# Mutating an antibody against an Amycolatopsis stress response protein

The starting design was an antibody Fv, a pair of heavy and light variable domains, set against an Asp23/Gls24 family envelope stress response protein from Amycolatopsis. All structures and binding outcomes here were computed, not measured.

Starting design: VH: QVQLKQSGAELVRPGASVKLSCKASGYSDTGYNMNWLKKRPGQGLEWIARINLILDVVYYNENFKDKATLTAEKSSSNVYMQLSSLTSEDSAVYFCARFPSGATSSSSYRRHVWGTGTTVTVSS VL: DIVMTQSQKFMSTSGGDRVSITCKTSQNVNNYLAWFQQKPGQSPKLLIYSGSNRATGVSDRFTGSGSGTEFIFTISYAQSEDLADYFCHQAYNSPLTFGAGTKLELK

Target: MTTVAPRAVRRIAARAAREVGGVDGAVTAEATVDGEVTTLDIRLPVTYPAPIAATAERVRVHLRERAADLTGLRVERVDITIAGGAR

Structure prediction before any mutation:
């Protein structure tokens, strides 16, 4: 029985989030892993002029498949917090 | 197109060990999970283990944790499975296969591929 | 472990008829369900993934339906090329598990 370390999932999720257009800067990710399921919490920097809500939704959709593909875990939920809040 | 090439048939004695190989070749292969499976006549496929080459983690079926060991050589795109303490119950065809776990998209399933199988025969 | 049950070990066809195979799962697998075809001496071939999606190059004679704990695989009109072993597979949880298979034969 091997349990995937949450730190590895966090690194993968943060990198995957940066694949989405409008995301530029440091992405902070937290992950909880329970068996074959993970939940992601993402602090997302959205670069002007990208629309914040649309960009966050694209990240959520992308991470549900991309993080699952890379880790082999089911991504149950992706919670996104917009970093900085300005603009 | 990705192909999985498996090592040749093995005829081995009880109590011995054998190391089977599976090499990915072809186009860019972005799938990082390799599964090993056992098929005996008249029985369904049994999943043995999965190695994740990004996380460097192996997931074992509990029934095989003392039988099989998975390793990889990333530079040559080889994955290996060693079977130890062989008995007649280990005589089977062994497949390596790449298929999604955790993902449901068509792009994930496009990377689905099976090796040709390696027959292991344990003689008494 | 998630048990995959195919109640029919064998099914017969006269050719040209509709064949349906049921796979029941002991736990909800959502849509993490695939159907494979395997002919003697060959590797399994993916036909249906995610419950109902046909894999690339697979005939529209093959369909998948169902969700959760009950899934149905259908051949709309069976041909001689379809004589094979058919089994379901779940990728929801480890250990990954497979149905024991249903062998499609001529009457």
């Amino acid at each position: 029985m091997t349990t995937v370390a949450p730190r590895a999932v966090r690194r993968i999720a943060a990198r995957a989030a940066r694949e989405v257009g409008g995301v530029d800067g440091a992405v902070t990710a937290e992950a909880t892993v329970d068996g074959e399921v993970t939940t992601l919490d993402i602090r997302l920097p959205v670069t002007y002029p990208a629309p914040i809500a649309a960009t966050a939704e694209r990240v959520r959709v992308h991470l549900r498949e991309r993080a699952a593909d890379l880790t082999g875990l089911r991504v149950e939920r992706v919670d996104i917090t917009i970093a900085g809040g300005a603009r | 197109q990705v192909q999985l090439k498996q090592s040749g048939a093995e005829l081995v004695r009880p109590g011995a060990s054998v190391k089977l190989s599976c090499k990915a070749s072809g186009y860019s292969d972005t799938g990082y999970n390799m599964n090993w499976l056992k098929k005996r006549p008249g029985q369904g496929l049994e999943w043995i283990a999965r190695i994740n080459l990004i996380l460097d983690v192996v997931y074992y079926n509990e029934n095989f944790k003392d039988k099989a060991t998975l390793t990889a050589e990333k530079s040559s795109s080889n994955v290996y499975m060693q079977l130890s303490s062989l008995t007649s119950e280990d005589s089977a065809v062994y497949f390596c296969a790449r298929f999604p776990s955790g993902a449901t998209s068509s792009s994930s399933y496009r990377r689905h591929v099976w090796g040709t199988g390696t027959t292991v025969t344990v003689s008494s | 472990d998630i048990v995959m049950t195919q109640s029919q070990k064998f099914m017969s066809t006269s050719g040209g008829d509709r064949v349906s195979i049921t796979c029941k799962t002991s736990q909800n697998v959502n849509n993490y369900l695939a159907w494979f075809q395997q002919k003697p001496g060959q590797s399994p071939k993916l036909l249906i993934y995610s419950g109902s999606n046909r894999a690339t190059g697979v005939s529209d004679r093959f369909t998948g339906s169902g969700s959760g704990t009950e899934f149905i695989f259908t051949i709309s009109y069976a041909q001689s090329e379809d004589l094979a072993d058919y089994f379901c597979h779940q990728a929801y949880n480890s250990p990954l598990t497979f149905g024991a298979g249903t062998k499609l034969e001529l009457k």

With residues numbered sequentially along each chain, heavy CDR3 lay against target Glu65, Ala68 and Asp69 on a helix. Heavy CDR2 covered that helix's end, target Leu70 and Thr71, along with nearby target Val4 and Ile12. The light chain met two loop residues, target Glu36 and Arg74.

1. Heavy Ser105Pro: predicted binding improved over the starting design, making this the current lead. Proline, which has no backbone NH, gave up serine's backbone hydrogen bond to target Glu65. Elsewhere, heavy Arg50 gained a salt bridge to target Glu36 and a hydrogen bond to the backbone of target Gly72, so the benefit may have been indirect.

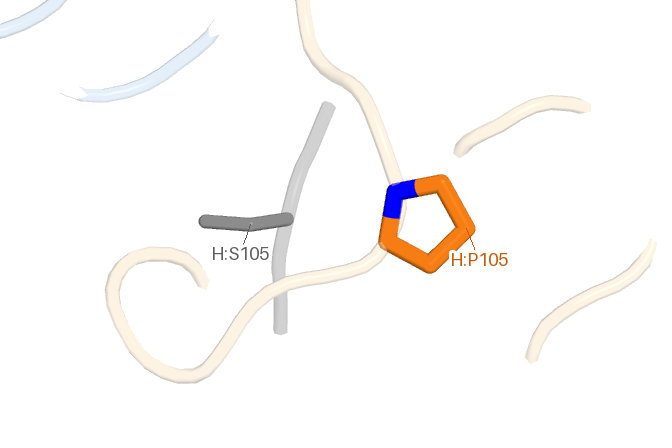
Heavy Ser105Pro, with the old side chain in gray laid onto the new pose and the new one in orange; target residues, otherwise blue, are too distant to appear. Only one of the repeated predictions is pictured each time, with dashes for its possible hydrogen bonds; the text follows the consensus of the predictions, so the two can differ.

2. The binder was changed by heavy Tyr109Phe, with no net effect on predicted binding. Neither ring made steady contact with the target, which probably left the hydroxyl little to contribute. The mutation was not kept.

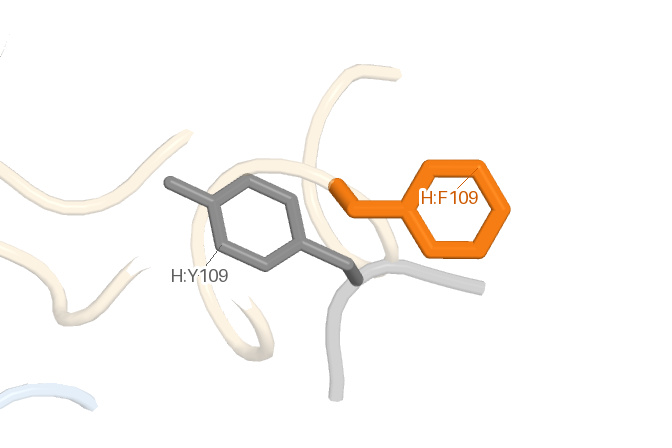
Heavy Tyr109Phe, with no target residue near enough to draw.

3. With heavy Ser108Ala, heavy Tyr109Asp and light Tyr92Glu, the binder was expected to bind far less tightly. In the current lead, heavy Ser108 hydrogen-bonded to target Glu65 and light Tyr92 rested against target Arg74. The variant could not be placed reliably, leaving its contacts and each mutation's share unknown.

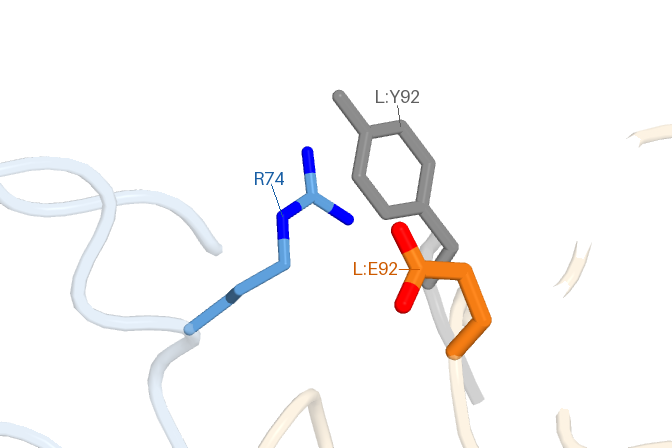
Light Tyr92Glu beside target Arg74.

4. For heavy Ser101Tyr, the predicted change in binding was an increase, and this design became the current lead. Serine had only grazed target Ala68, whereas tyrosine packed against target Glu36, Leu73 and Arg74. The large ring plausibly helped by spanning two target loops that serine could not reach.

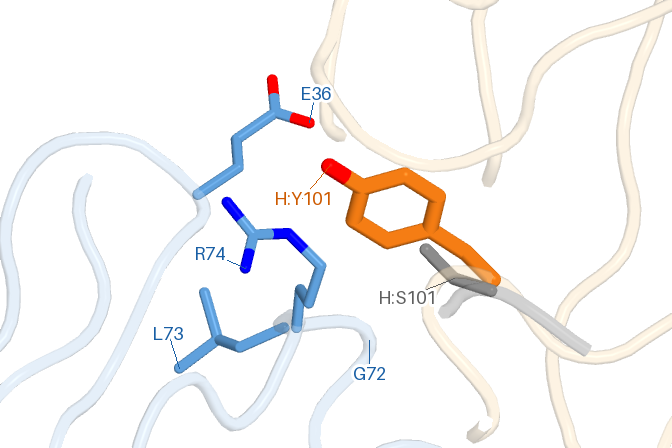
Heavy Ser101Tyr with target Glu36, Gly72, Leu73 and Arg74.

5. Heavy Asn52Ile was expected to weaken the complex greatly. Asparagine had hydrogen-bonded to the backbone of target Asp69 and Leu70, and no dependable pose emerged without it. Helix ends expose carbonyl oxygens, which an amide can satisfy and isoleucine's hydrocarbon cannot, a likely reason for the loss.

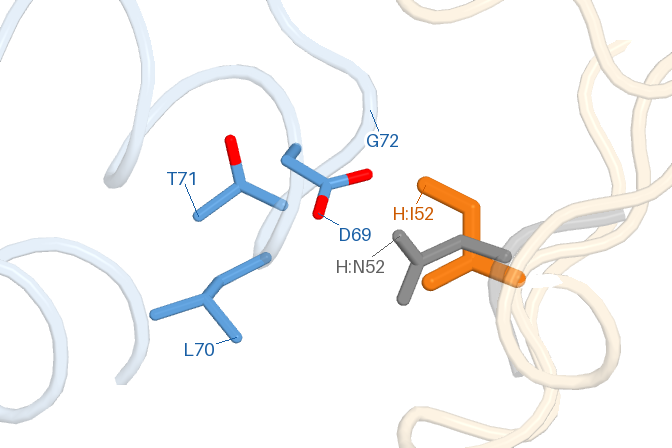
Heavy Asn52Ile, laid onto the earlier pose, with target Asp69, Leu70, Thr71 and Gly72.

6. Heavy Gly102Pro: predicted binding held steady against the current lead, which stayed in place. Proline leaned on target Arg74, which glycine had only brushed, while heavy Ser106 replaced heavy Ser107 as a partner for target Glu65. The rearrangement brought no evident advantage.

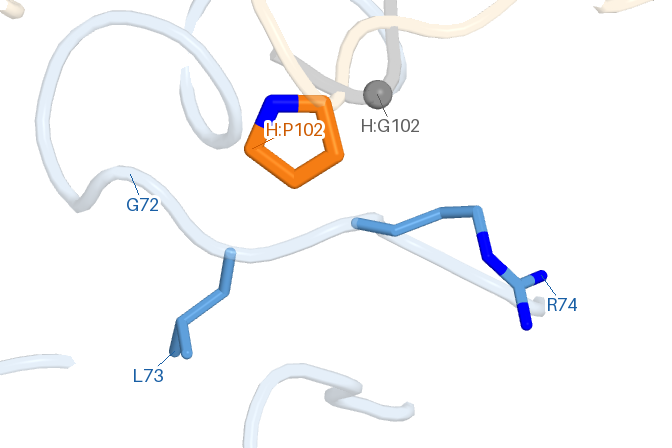
Heavy Gly102Pro near target Gly72, Leu73 and Arg74.

7. The binder was changed by heavy Ser108Pro, and a large impairment of predicted binding followed. Serine's hydrogen bond to target Glu65 gave way to a glancing contact. Losing a hydroxyl suited to that carboxylate may explain the drop, though proline could also have strained the loop.

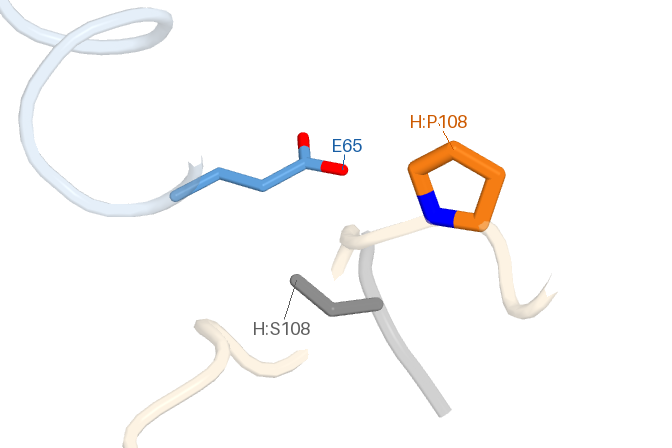
Heavy Ser108Pro beside target Glu65.

8. With heavy Arg50Tyr, heavy Ile54Tyr and light Tyr92Glu, binding was expected to be much looser. The original residues had engaged target Glu36, Leu70 and Arg74, respectively, and the variant had no trustworthy pose. Removing arginine's salt bridge was one plausible cause, but it was not tested alone.

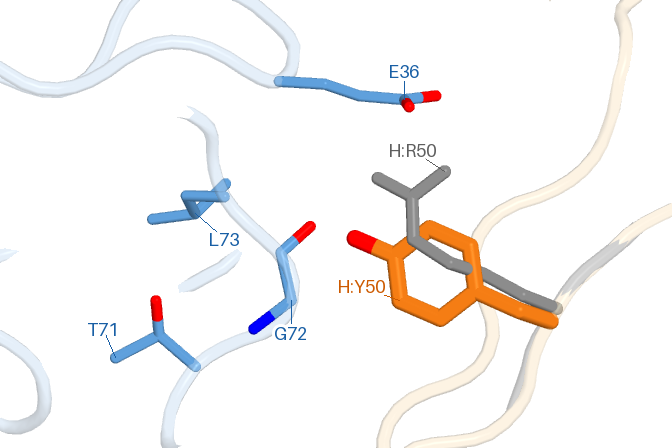
Heavy Arg50Tyr, overlaid on the earlier pose, with target Glu36, Thr71, Gly72 and Leu73.

9. For heavy Gly31Asn, Asn33Ser and Tyr59Glu, the computed change in binding was a steep decrease. Heavy Gly31 had skimmed target Asp69, heavy Asn33 had bonded to that residue's backbone, and heavy Tyr59 had covered target Val4, Glu36, Gly72 and Leu73. The new glutamate might have repelled target Glu36, but the pose was too uncertain to tell.

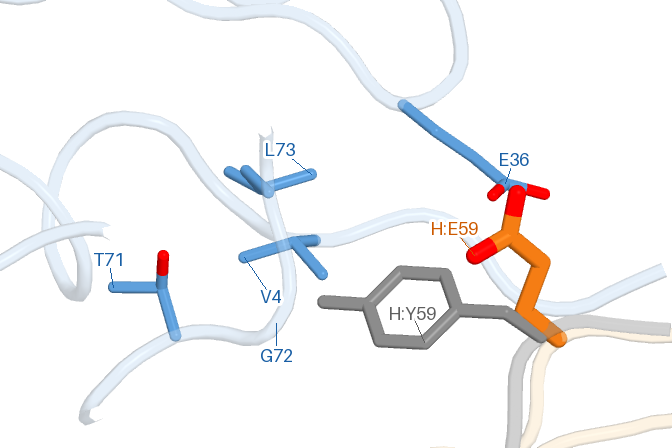
Heavy Tyr59Glu, laid onto the earlier pose, with target Val4, Glu36, Thr71, Gly72 and Leu73.

10. Heavy Met34Ile, Tyr101Pro and Pro105Ser were expected to weaken the complex severely. Heavy position 34 made no steady target contact either way, and the restored serine hydrogen-bonded to target Glu65. Heavy Pro101 touched target Ala68 and Gly72 instead of spanning target Glu36, Leu73 and Arg74. Losing the ring may have mattered, although these mutations were not separated.

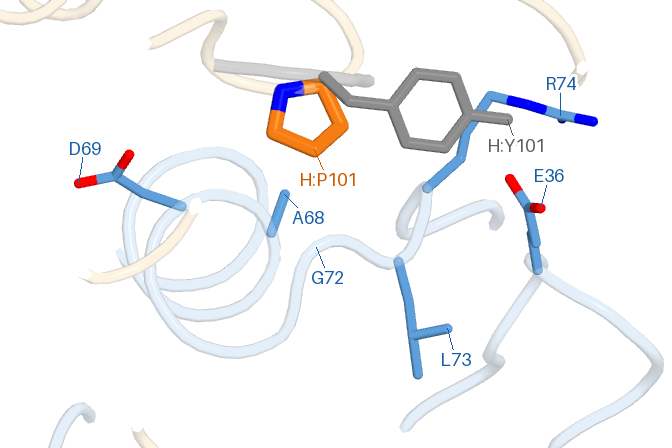
Heavy Tyr101Pro with target Glu36, Ala68, Asp69, Gly72, Leu73 and Arg74.

11. Heavy Tyr59Arg, heavy Ser108Asn and light Tyr32Phe: predicted binding deteriorated sharply against the current lead. Arginine formed a salt bridge with target Glu36 but lacked tyrosine's broad packing, and asparagine lost serine's bond to target Glu65. Phenylalanine stayed against target Arg74. The new charge pair apparently could not offset the combined losses.

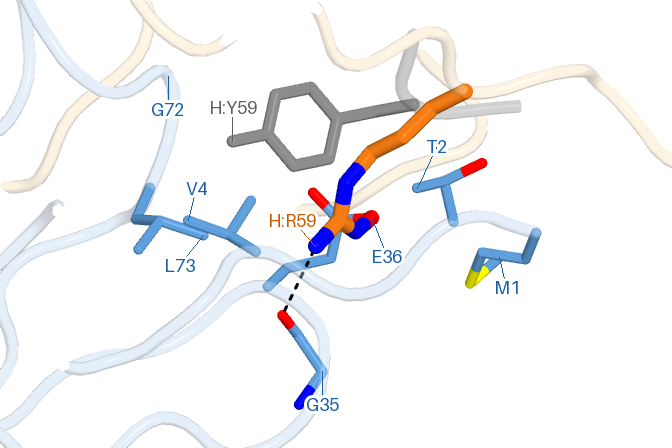
Heavy Tyr59Arg with nearby target residues, including Val4, Gly35, Glu36, Gly72 and Leu73.

12. The binder was changed by light Ser94Lys, and predicted binding suffered badly. Serine had sat against target Glu36 and hydrogen-bonded to it, while the lysine variant could not be positioned with confidence. Despite its complementary charge, lysine may have been too long for this spot.

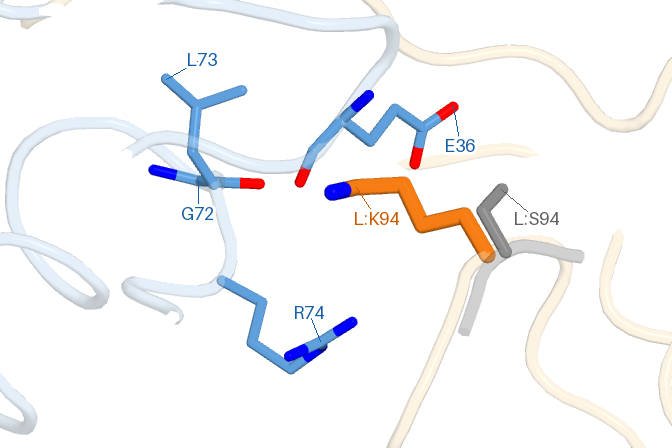
Light Ser94Lys, overlaid on the earlier pose, with target Glu36, Gly72, Leu73 and Arg74.

13. With heavy Ile54Leu, Leu55Met and Pro105Ser, the binder was expected to bind more tightly, and it became the current lead. Heavy Leu54 kept the contact with target Leu70. Flexible heavy Met55 retained target Ile12 and Thr71 and also reached target Val4 and Ala8, covering more of this largely nonpolar patch. Heavy Ser105, reversing the earlier proline, bonded to target Glu65 through both backbone and side chain. Either the packing or these bonds could have supplied the gain.

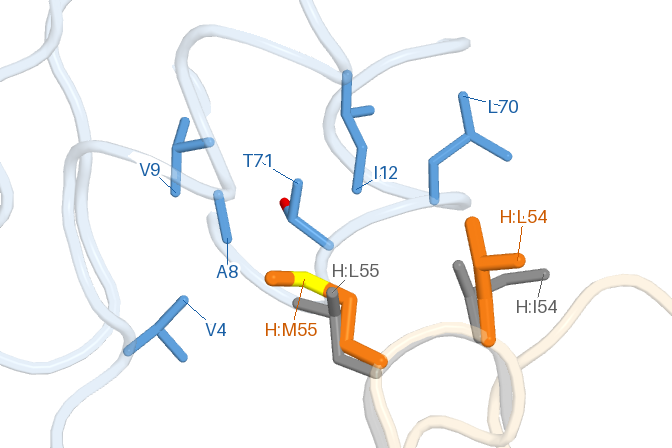
Heavy Leu55Met and Ile54Leu with target Val4, Ala8, Val9, Ile12, Leu70 and Thr71.

14. For heavy Tyr59Leu, the modelled change in binding was a large decrease. Leucine packed only against target Thr2, giving up the ring's wide footprint and its hydrogen bond to the backbone of target Thr71. Heavy Arg50 also lost its salt bridge to target Glu36. Hydrophobicity alone seemed insufficient here.

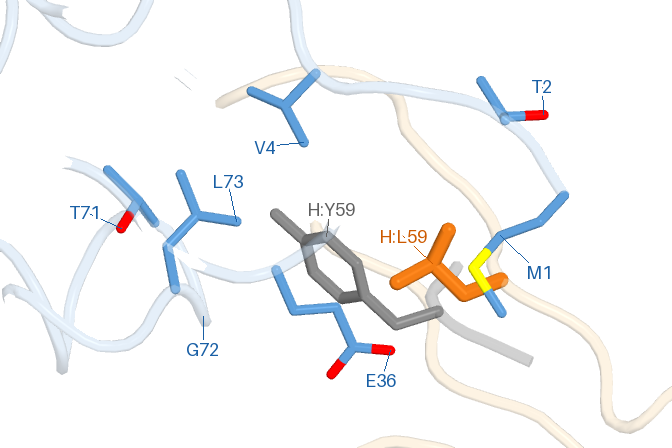
Heavy Tyr59Leu with nearby target residues, including Thr2, Val4, Glu36 and Thr71.

15. Heavy Tyr32Arg, Thr104Gly and Ser105Thr were expected to weaken the complex. Arginine lay against target Asp69 and Leu70, but heavy positions 32 and 52 both lost hydrogen bonds to target Asp69. Glycine and threonine preserved the bonds to target Glu65, though altered loop flexibility might also have contributed.

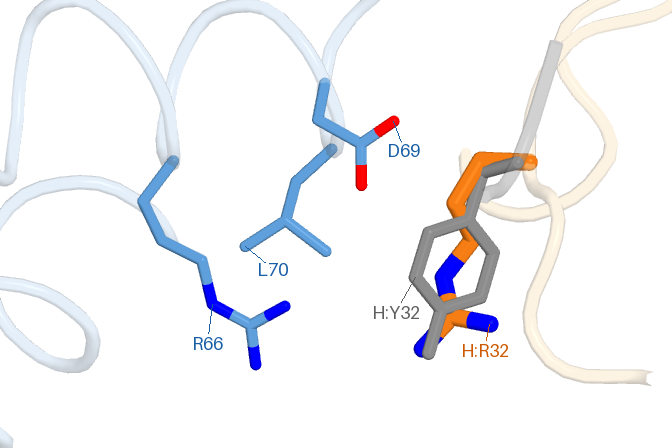
Heavy Tyr32Arg beside target Arg66, Asp69 and Leu70.

16. Heavy Tyr32Lys: predicted binding stayed level with the current lead, and the mutation was not kept. Lysine scarcely reached target Asp69, losing tyrosine's backbone hydrogen bond there and its packing against target Leu70. New contacts, including heavy Leu54 against target Ile12, may have compensated.

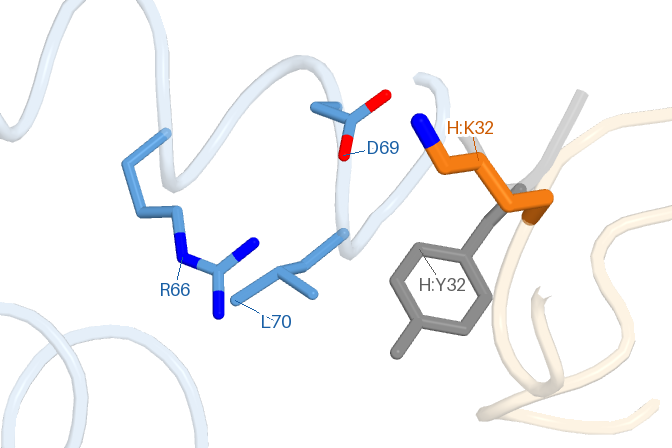
Heavy Tyr32Lys beside target Arg66, Asp69 and Leu70.

Design 13 was the best overall, differing from the start by heavy Ile54Leu, Leu55Met and Ser101Tyr. Its predicted binding was far better than the starting design's, and its interface was modelled with moderate confidence.

Final design: VH: QVQLKQSGAELVRPGASVKLSCKASGYSDTGYNMNWLKKRPGQGLEWIARINLLMDVVYYNENFKDKATLTAEKSSSNVYMQLSSLTSEDSAVYFCARFPYGATSSSSYRRHVWGTGTTVTVSS VL: DIVMTQSQKFMSTSGGDRVSITCKTSQNVNNYLAWFQQKPGQSPKLLIYSGSNRATGVSDRFTGSGSGTEFIFTISYAQSEDLADYFCHQAYNSPLTFGAGTKLELK

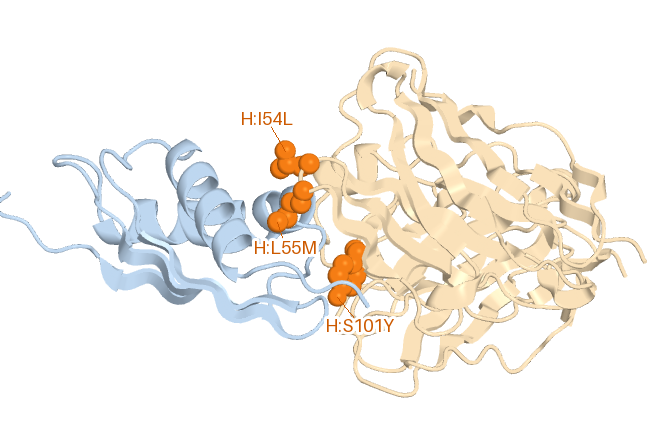
The final complex, with the target in pale blue, the binder in pale orange and side chains that differ from the start as orange spheres.

Against this target, the predictions favored tyrosines at heavy 59 and 101, spread across the loops bearing target Glu36 and Leu73. They favored nonpolar side chains at heavy 54 and 55 over target Leu70, Val4 and Ile12, with leucine and methionine in the best design. Small hydrogen-bonding residues suited the polar sites: heavy Asn52 at the helix end, heavy Ser108 at target Glu65 and light Ser94 at target Glu36. Heavy Asn33, heavy Arg50 and light Tyr92 also held the interface, though they were only changed alongside other residues.

Heavy positions 32, 102 and 109 each tolerated a substitution without gain. The predictions argued against replacing either of the two loop-spanning tyrosines, removing the hydrogen-bonding groups at heavy 52 or 108, or putting a long lysine at light 94, however attractive its charge looked.